Q: Which surface of the target, archaeal 50S ribosomal protein L24, does this 74-residue minibinder cover?

Target: MSIKPKKQRKAQSQAPAHKRSEAIVSPLSKELRSRHKRRNIRLIVGDKVKVMRGSMKGKSGVVRTVKVKDQKVLIEGIDRGKKDGSRALIPLHPSNLQIIDIKLDDKLRIKRK

Starting binder: PEYFEYLDFESMSLEERREKLREFLNYVEYLKENGGEYADDAVQVYYNFYYYLEKDEESREILQRIYDILYELQ

A model of the two together, with the target as the first chain:
Amino acid sequence: MSIKPKKQRKAQSQAPAHKRSEAIVSPLSKELRSRHKRRNIRLIVGDKVKVMRGSMKGKSGVVRTVKVKDQKVLIEGIDRGKKDGSRALIPLHPSNLQIIDIKLDDKLRIKRK
Amino acid sequence: PEYFEYLDFESMSLEERREKLREFLNYVEYLKENGGEYADDAVQVYYNFYYYLEKDEESREILQRIYDILYELQ
Repeated sequence: MSIKPKKQRKAQSQAPAHKRSEAIVSPLSKELRSRHKRRNIRLIVGDKVKVMRGSMKGKSGVVRTVKVKDQKVLIEGIDRGKKDGSRALIPLHPSNLQIIDIKLDDKLRIKRK
Repeated sequence: PEYFEYLDFESMSLEERREKLREFLNYVEYLKENGGEYADDAVQVYYNFYYYLEKDEESREILQRIYDILYELQ
């Protein structure tokens, strides 16, 4: 009998207190939902998103960074100035974002069933 | 996979990005041979690299190899 480790998937769900290994997802806009026949899709760098909730509500921009472990997203142009003249991007939760434009429509964005 | 999740591509030169991509390929090859733990996290990291290196001809083959491995691990 094969000793294939079921625990590979279990270990991810039972890992220490860091975020799950599942994809970071955000809801698609109404137009994109009807086109792609999905409510949510994996959010990746390069997507255009709109902030739907919080202090940055109404702002939009292109995703620059997806922090998988923290479940946070950094968006170009959504930042706060610092005293030293640099700009710091404000981390946002993907559940507060809506994807309004996508660049790539490849198979890794859509997990195989 | 945590190391690659915190890379600051904007502060890196093109050659630094290439070096990290080669390191990431080594990690993804490890995942392939060891049952694919954290493969979903690696998919996200792949897209981070892709965004900054997709037009770099030297990186194209490496990006394709990483993509193929991660797709097989899905």

A: Its second helix lies across the target's R42 to G46 and V66 to V68, and its second and third helices close around target L108. All structures and outcomes here are computed rather than measured, so real binding may differ.

Q: Should I expect Q44->S, V45->Y and Y50->L together to change binding?

A: Yes, greatly for the better, by prediction. All three sit in helix 2. Y45 reaches target V68, where valine had no steady contact. S44 gives up a hydrogen bond to the target's L43 backbone, and L50 only grazes target L104, where tyrosine rested. The binder shifts, bringing its F4 and Y6 against target V68 and L74. No single replacement can be credited, and all three carry forward.

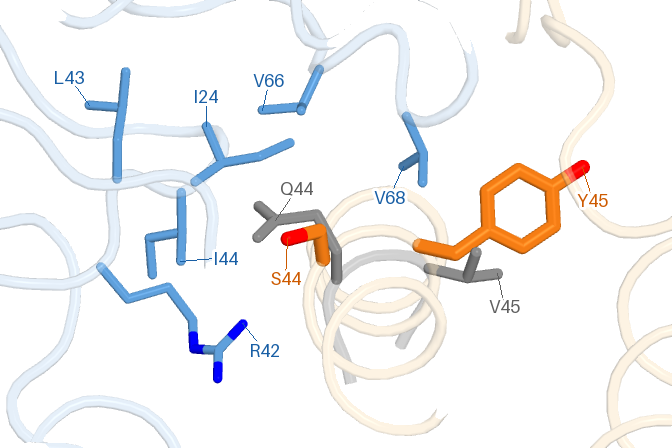
Q44->S and V45->Y near target R42, L43, V66 and V68, with old side chains gray, new ones orange and target residues blue. Only one of the repeated predictions is pictured each time, with dashes for its possible hydrogen bonds; the text counts only contacts that most of the models share.

Q: Does the Y47->F variant bind more tightly or more loosely than the best design so far?

A: Far more loosely, the prediction says. In helix 2, Y47 hydrogen-bonds to the target's D106 and R109 backbone. Phenylalanine keeps most of the packing but makes neither bond, suggesting that the hydroxyl anchors the ring.

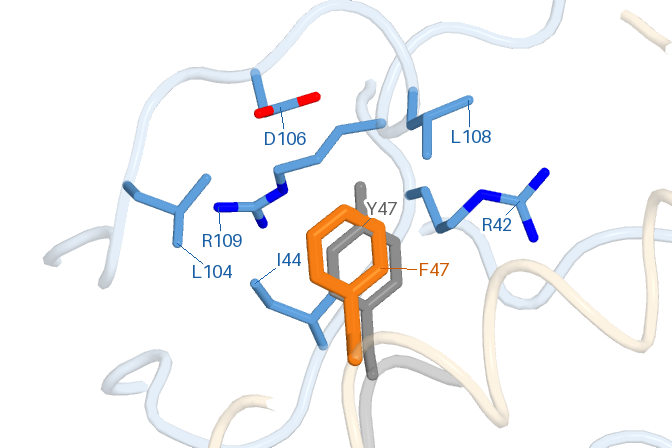
Y47->F among target R42, I44, D106, L108 and R109.

Q: How would binding shift with E37->D, N48->E and L50->Y?

A: It is predicted to weaken sharply. In helix 2, N48 hydrogen-bonds to the target's T65 and V66 backbone, while glutamate merely rests against target V45. Loop residue D37 brushes target R20 and S21, and Y50 regains target L104. This variant cannot separate the three effects.

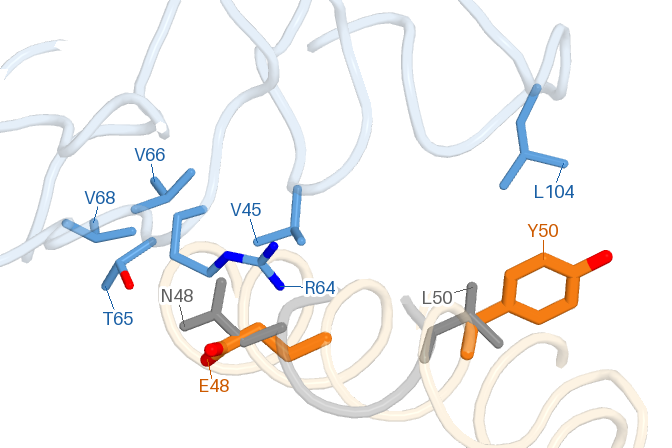
N48->E and L50->Y with target V45, T65, V66 and L104.

Q: Does E37->D alone leave binding better or worse?

A: Much worse, as modelled. Neither side chain touches the target steadily, so local contacts don't explain it. Elsewhere, the binder's F4 and Y6 lose target V68 and L74.

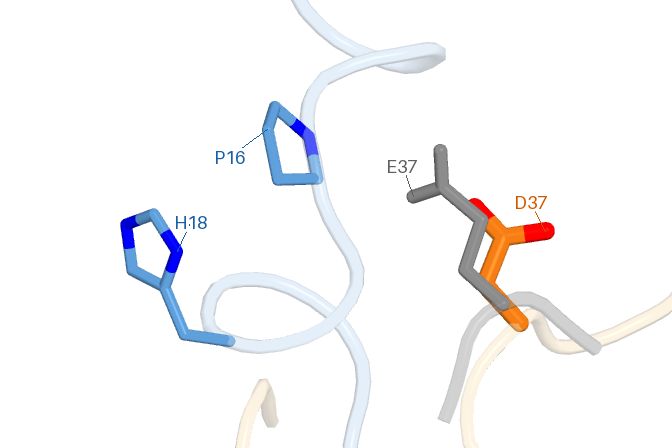
E37->D with target P16 and H18.

Q: What is the net effect of E37->R, Y47->M and Y67->F?

A: A large loss in predicted binding. M47 retains target I44 and L108 but lacks tyrosine's hydrogen bonds and broad packing. Position 37 still has no steady contact, and F67 in helix 3 still meets target L108. That makes M47 the likeliest cause, though it isn't isolated.

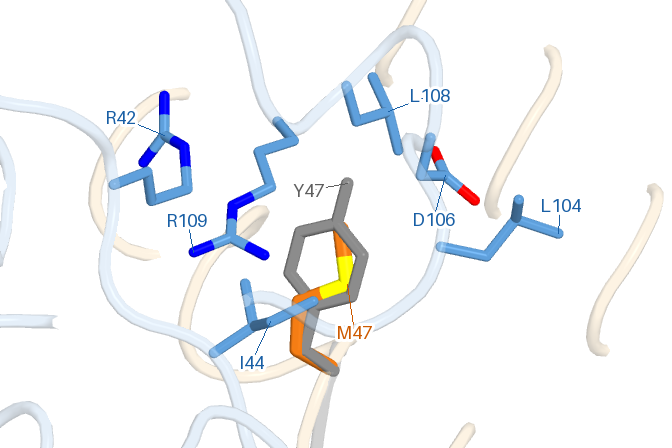
Y47->M among target R42, I44, D106 and L108.

Q: How does N48->E alone alter recognition of the target?

A: Predicted recognition worsens greatly. The hydrogen bonds to target T65 and V66 give way to contact with target V45. Glutamate is longer and cannot donate a hydrogen bond as asparagine does, which probably makes it a poor match for this strand.

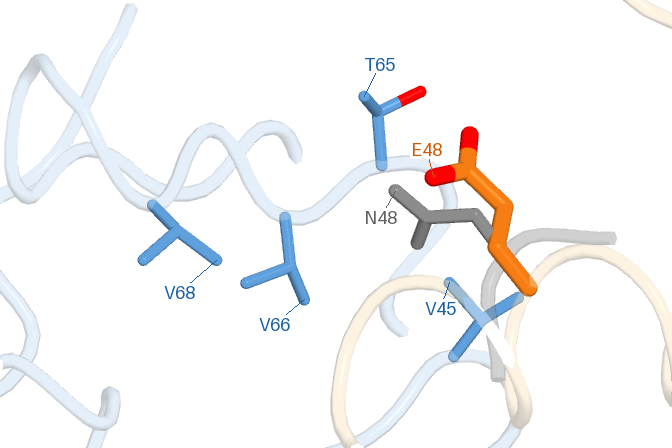
N48->E beside target V45, T65 and V66.

Q: Should I expect L70->Q to leave binding intact, or change it?

A: Expect a large change for the worse. L70 in helix 3 rests against target L108, and with glutamine the binder has no reliable placement. A polar amide presumably suits that hydrophobic contact poorly.

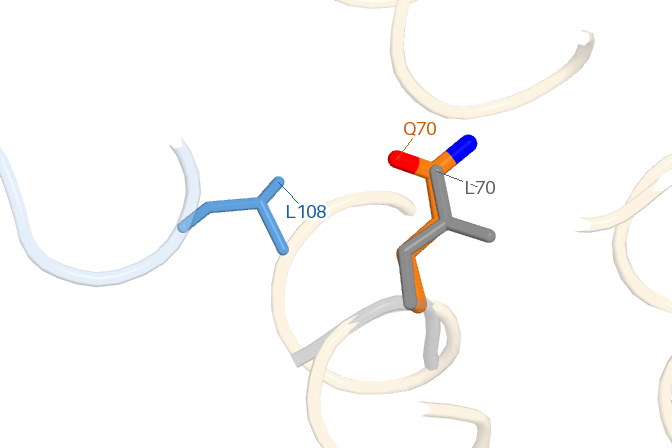
L70->Q with target L108.

Q: Does the variant with P1->N, Y6->H and L70->I bind more tightly or more loosely?

A: Much more loosely, by prediction. In the opening loop, Y6 lies against target T65, K67 and L74, whereas histidine holds no steady contact. N1 loses proline's faint touch on target K69, and I70 keeps target L108. Losing the larger ring may matter most, but the effects are entangled.

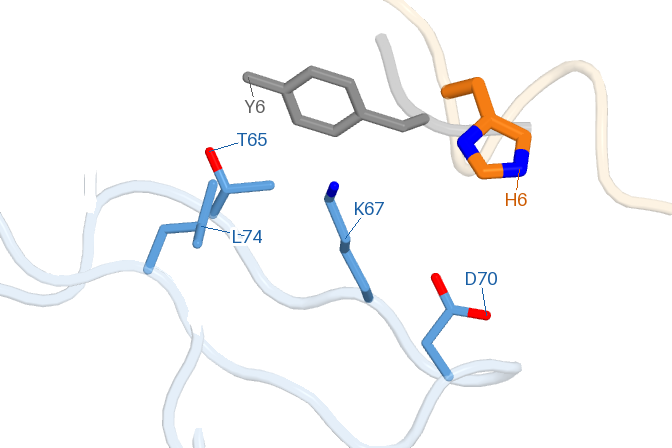
Y6->H near target T65, K67, D70 and L74.

Q: How would binding shift with Y71->W?

A: It is expected to stay about the same. In helix 3, tryptophan keeps target K107 but loses target L108 and K111. New contacts from the binder's D41 and Q74 to target S21 and R112 may compensate. Y71 stays.

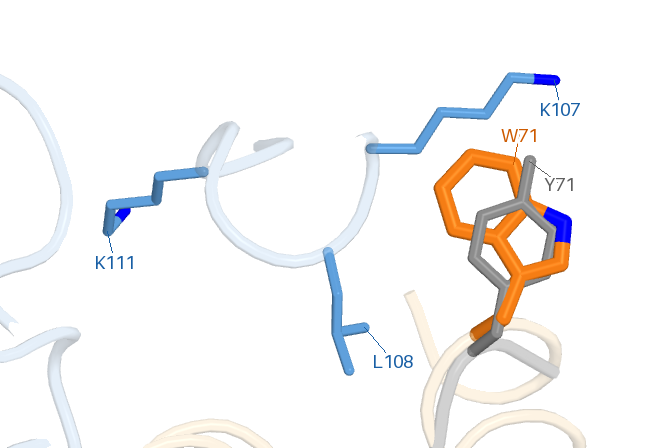
Y71->W beside target K107, L108 and K111.

Q: Tell me whether G36->Y, Y67->I and L70->I leave binding better or worse.

A: Far worse in the prediction, with no dependable pose to read contacts from. Loop residue G36 had no steady contact, while Y67 and L70 both met target L108. Beta-branched isoleucines might fit that helix badly, or the loop might need glycine's flexibility.

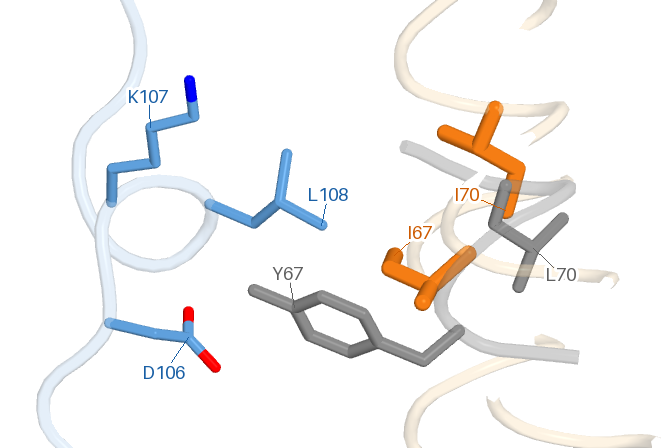
Y67->I and L70->I with target D106, K107 and L108.

Q: What is the net effect of E37->V?

A: A large computed loss. Neither residue contacts the target steadily, yet the binder shifts, its F4 and Y6 lose packing, and its D40 loses a backbone hydrogen bond with target R42. The effect may be indirect, through the loop's shape.

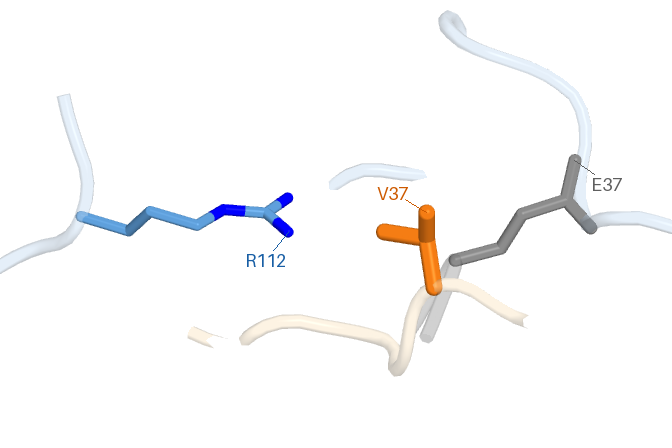
E37->V with target R112, the old binder laid onto the new pose.

Q: How does Y38->W alter recognition?

A: Modelled recognition becomes much worse. Tryptophan reaches target K19 and R20 from a loop position that had no steady contact, but the binder's F4 leaves target V68 and its Y6 leaves target K67 and L74. The new packing apparently cannot repay those losses.

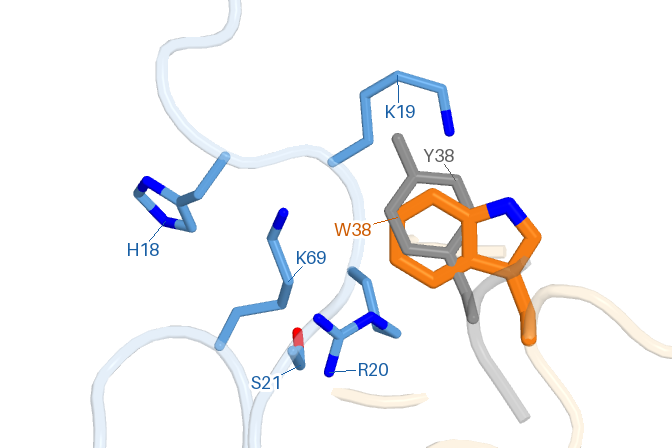
Y38->W near target H18, K19, R20 and S21.

Q: Should I expect E10->Q to leave binding intact, or change it?

A: Expect a change for the better. In the opening loop, E10 forms a salt bridge with target R64. Glutamine stays against that arginine and hydrogen-bonds to both it and target E76. A neutral amide that donates and accepts probably suits this pair of opposite charges better than an acid does. Q10 joins the best design so far.

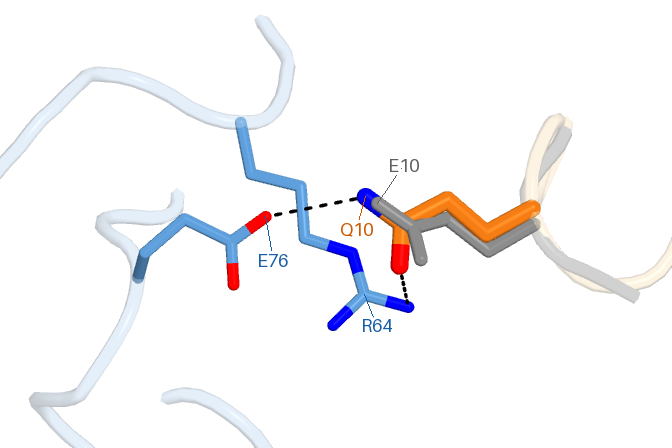
E10->Q with target R64 and E76.

Q: With Q10 in place, does the E37->D variant bind more tightly or more loosely?

A: Far more loosely, as computed. Here E37 makes a backbone hydrogen bond with target S21, while aspartate forms a salt bridge with target R20. Meanwhile the binder's F4, Y6 and Q10 lose target V68, L74 and E76 respectively, which may outweigh the new pairing.

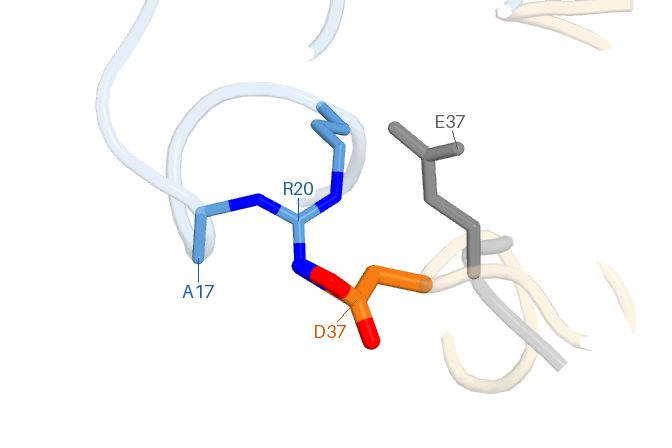
E37->D with target A17 and R20, the old binder laid onto the new pose.

Q: How would binding shift if this design took on N48->E?

A: It is predicted to weaken greatly. Glutamate again trades the hydrogen bonds to target T65 and V66 for contact with target V45. A salt bridge gained between the binder's D40 and target K111 apparently cannot make up for them.

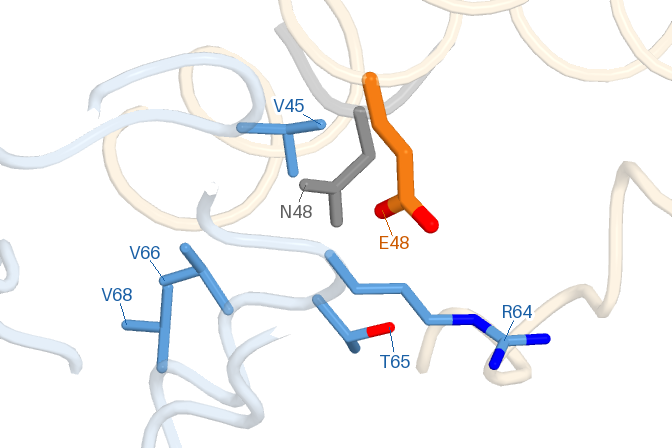
N48->E near target V45, R64, T65 and V66.

Q: Does L70->R leave binding better or worse?

A: Much worse, by prediction, and no trustworthy pose emerges. As with glutamine, the likely problem is a polar group, now charged too, where leucine met target L108.

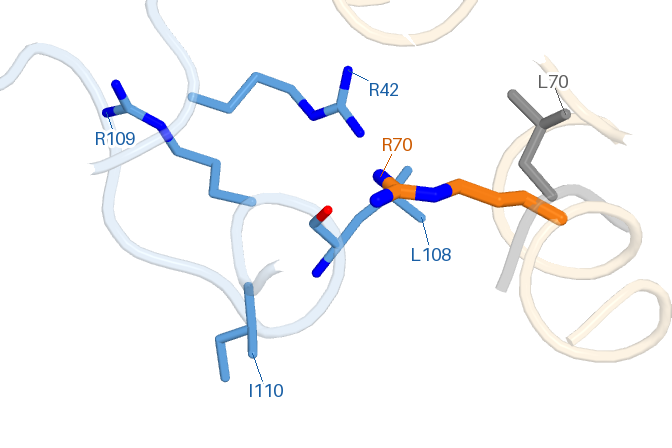
L70->R near target R42, L108 and R109, the variant laid onto the earlier design's pose.

Q: What is the net effect of Y38->N?

A: A large loss in expected binding. Y38 only skims target H18, K19 and S21, and asparagine has no steady contact. As with tryptophan, the binder's F4 and Y6 lose packing, so Y38 may help position the opening loop.

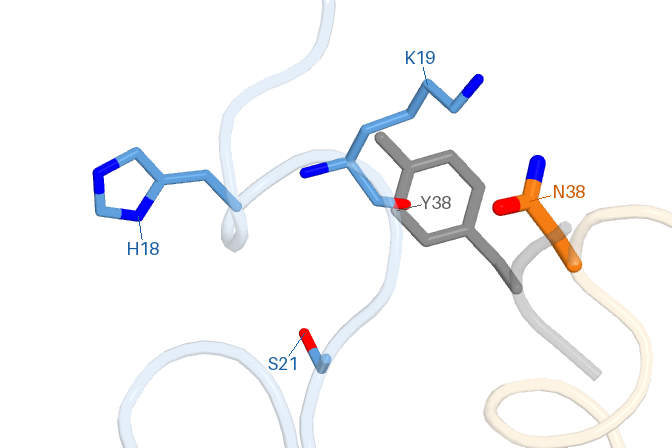
Y38->N with target H18, K19 and S21.

Q: Which design comes out best overall?

A: The one carrying E10->Q, Q44->S, V45->Y and Y50->L. It is predicted to bind far better than the start, with a confidently modelled interface.

Final binder: PEYFEYLDFQSMSLEERREKLREFLNYVEYLKENGGEYADDAVSYYYNFLYYLEKDEESREILQRIYDILYELQ

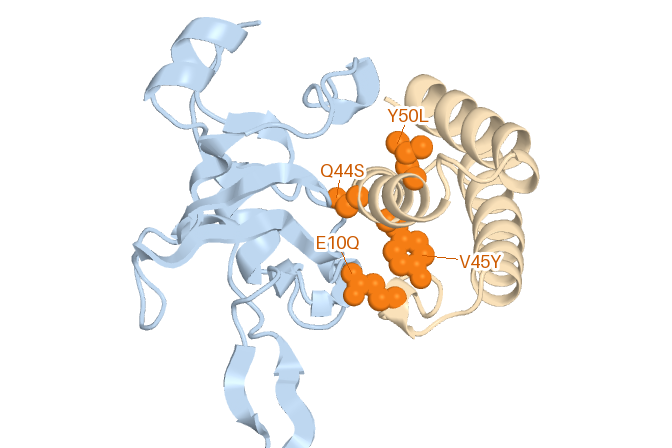
The final complex, with the target pale blue, the binder pale orange and side chains that differ from the start as orange spheres.

Q: What does this target want from a binder?

A: The predictions favor a second helix that combines packing with precise hydrogen bonds: tyrosine at 47 for the target's D106 and R109 backbone, and asparagine at 48 for its T65 and V66 backbone. S44, Y45 and L50 are favored as a set. Target L108 prefers hydrophobic cover, supplied by the binder's V43, Y46, Y47, Y67 and L70, while position 71 tolerates tyrosine or tryptophan. In the opening loop, they favor the rings of F4 and Y6 against target V68 and L74, and a neutral amide at 10 linking target R64 and E76.

They disfavor removing the hydroxyl at binder position 47, glutamate at 48, and polar or charged side chains at 70. They also favor keeping the binder's E37 and Y38, where every replacement tried fares much worse even though both residues make little contact with the target.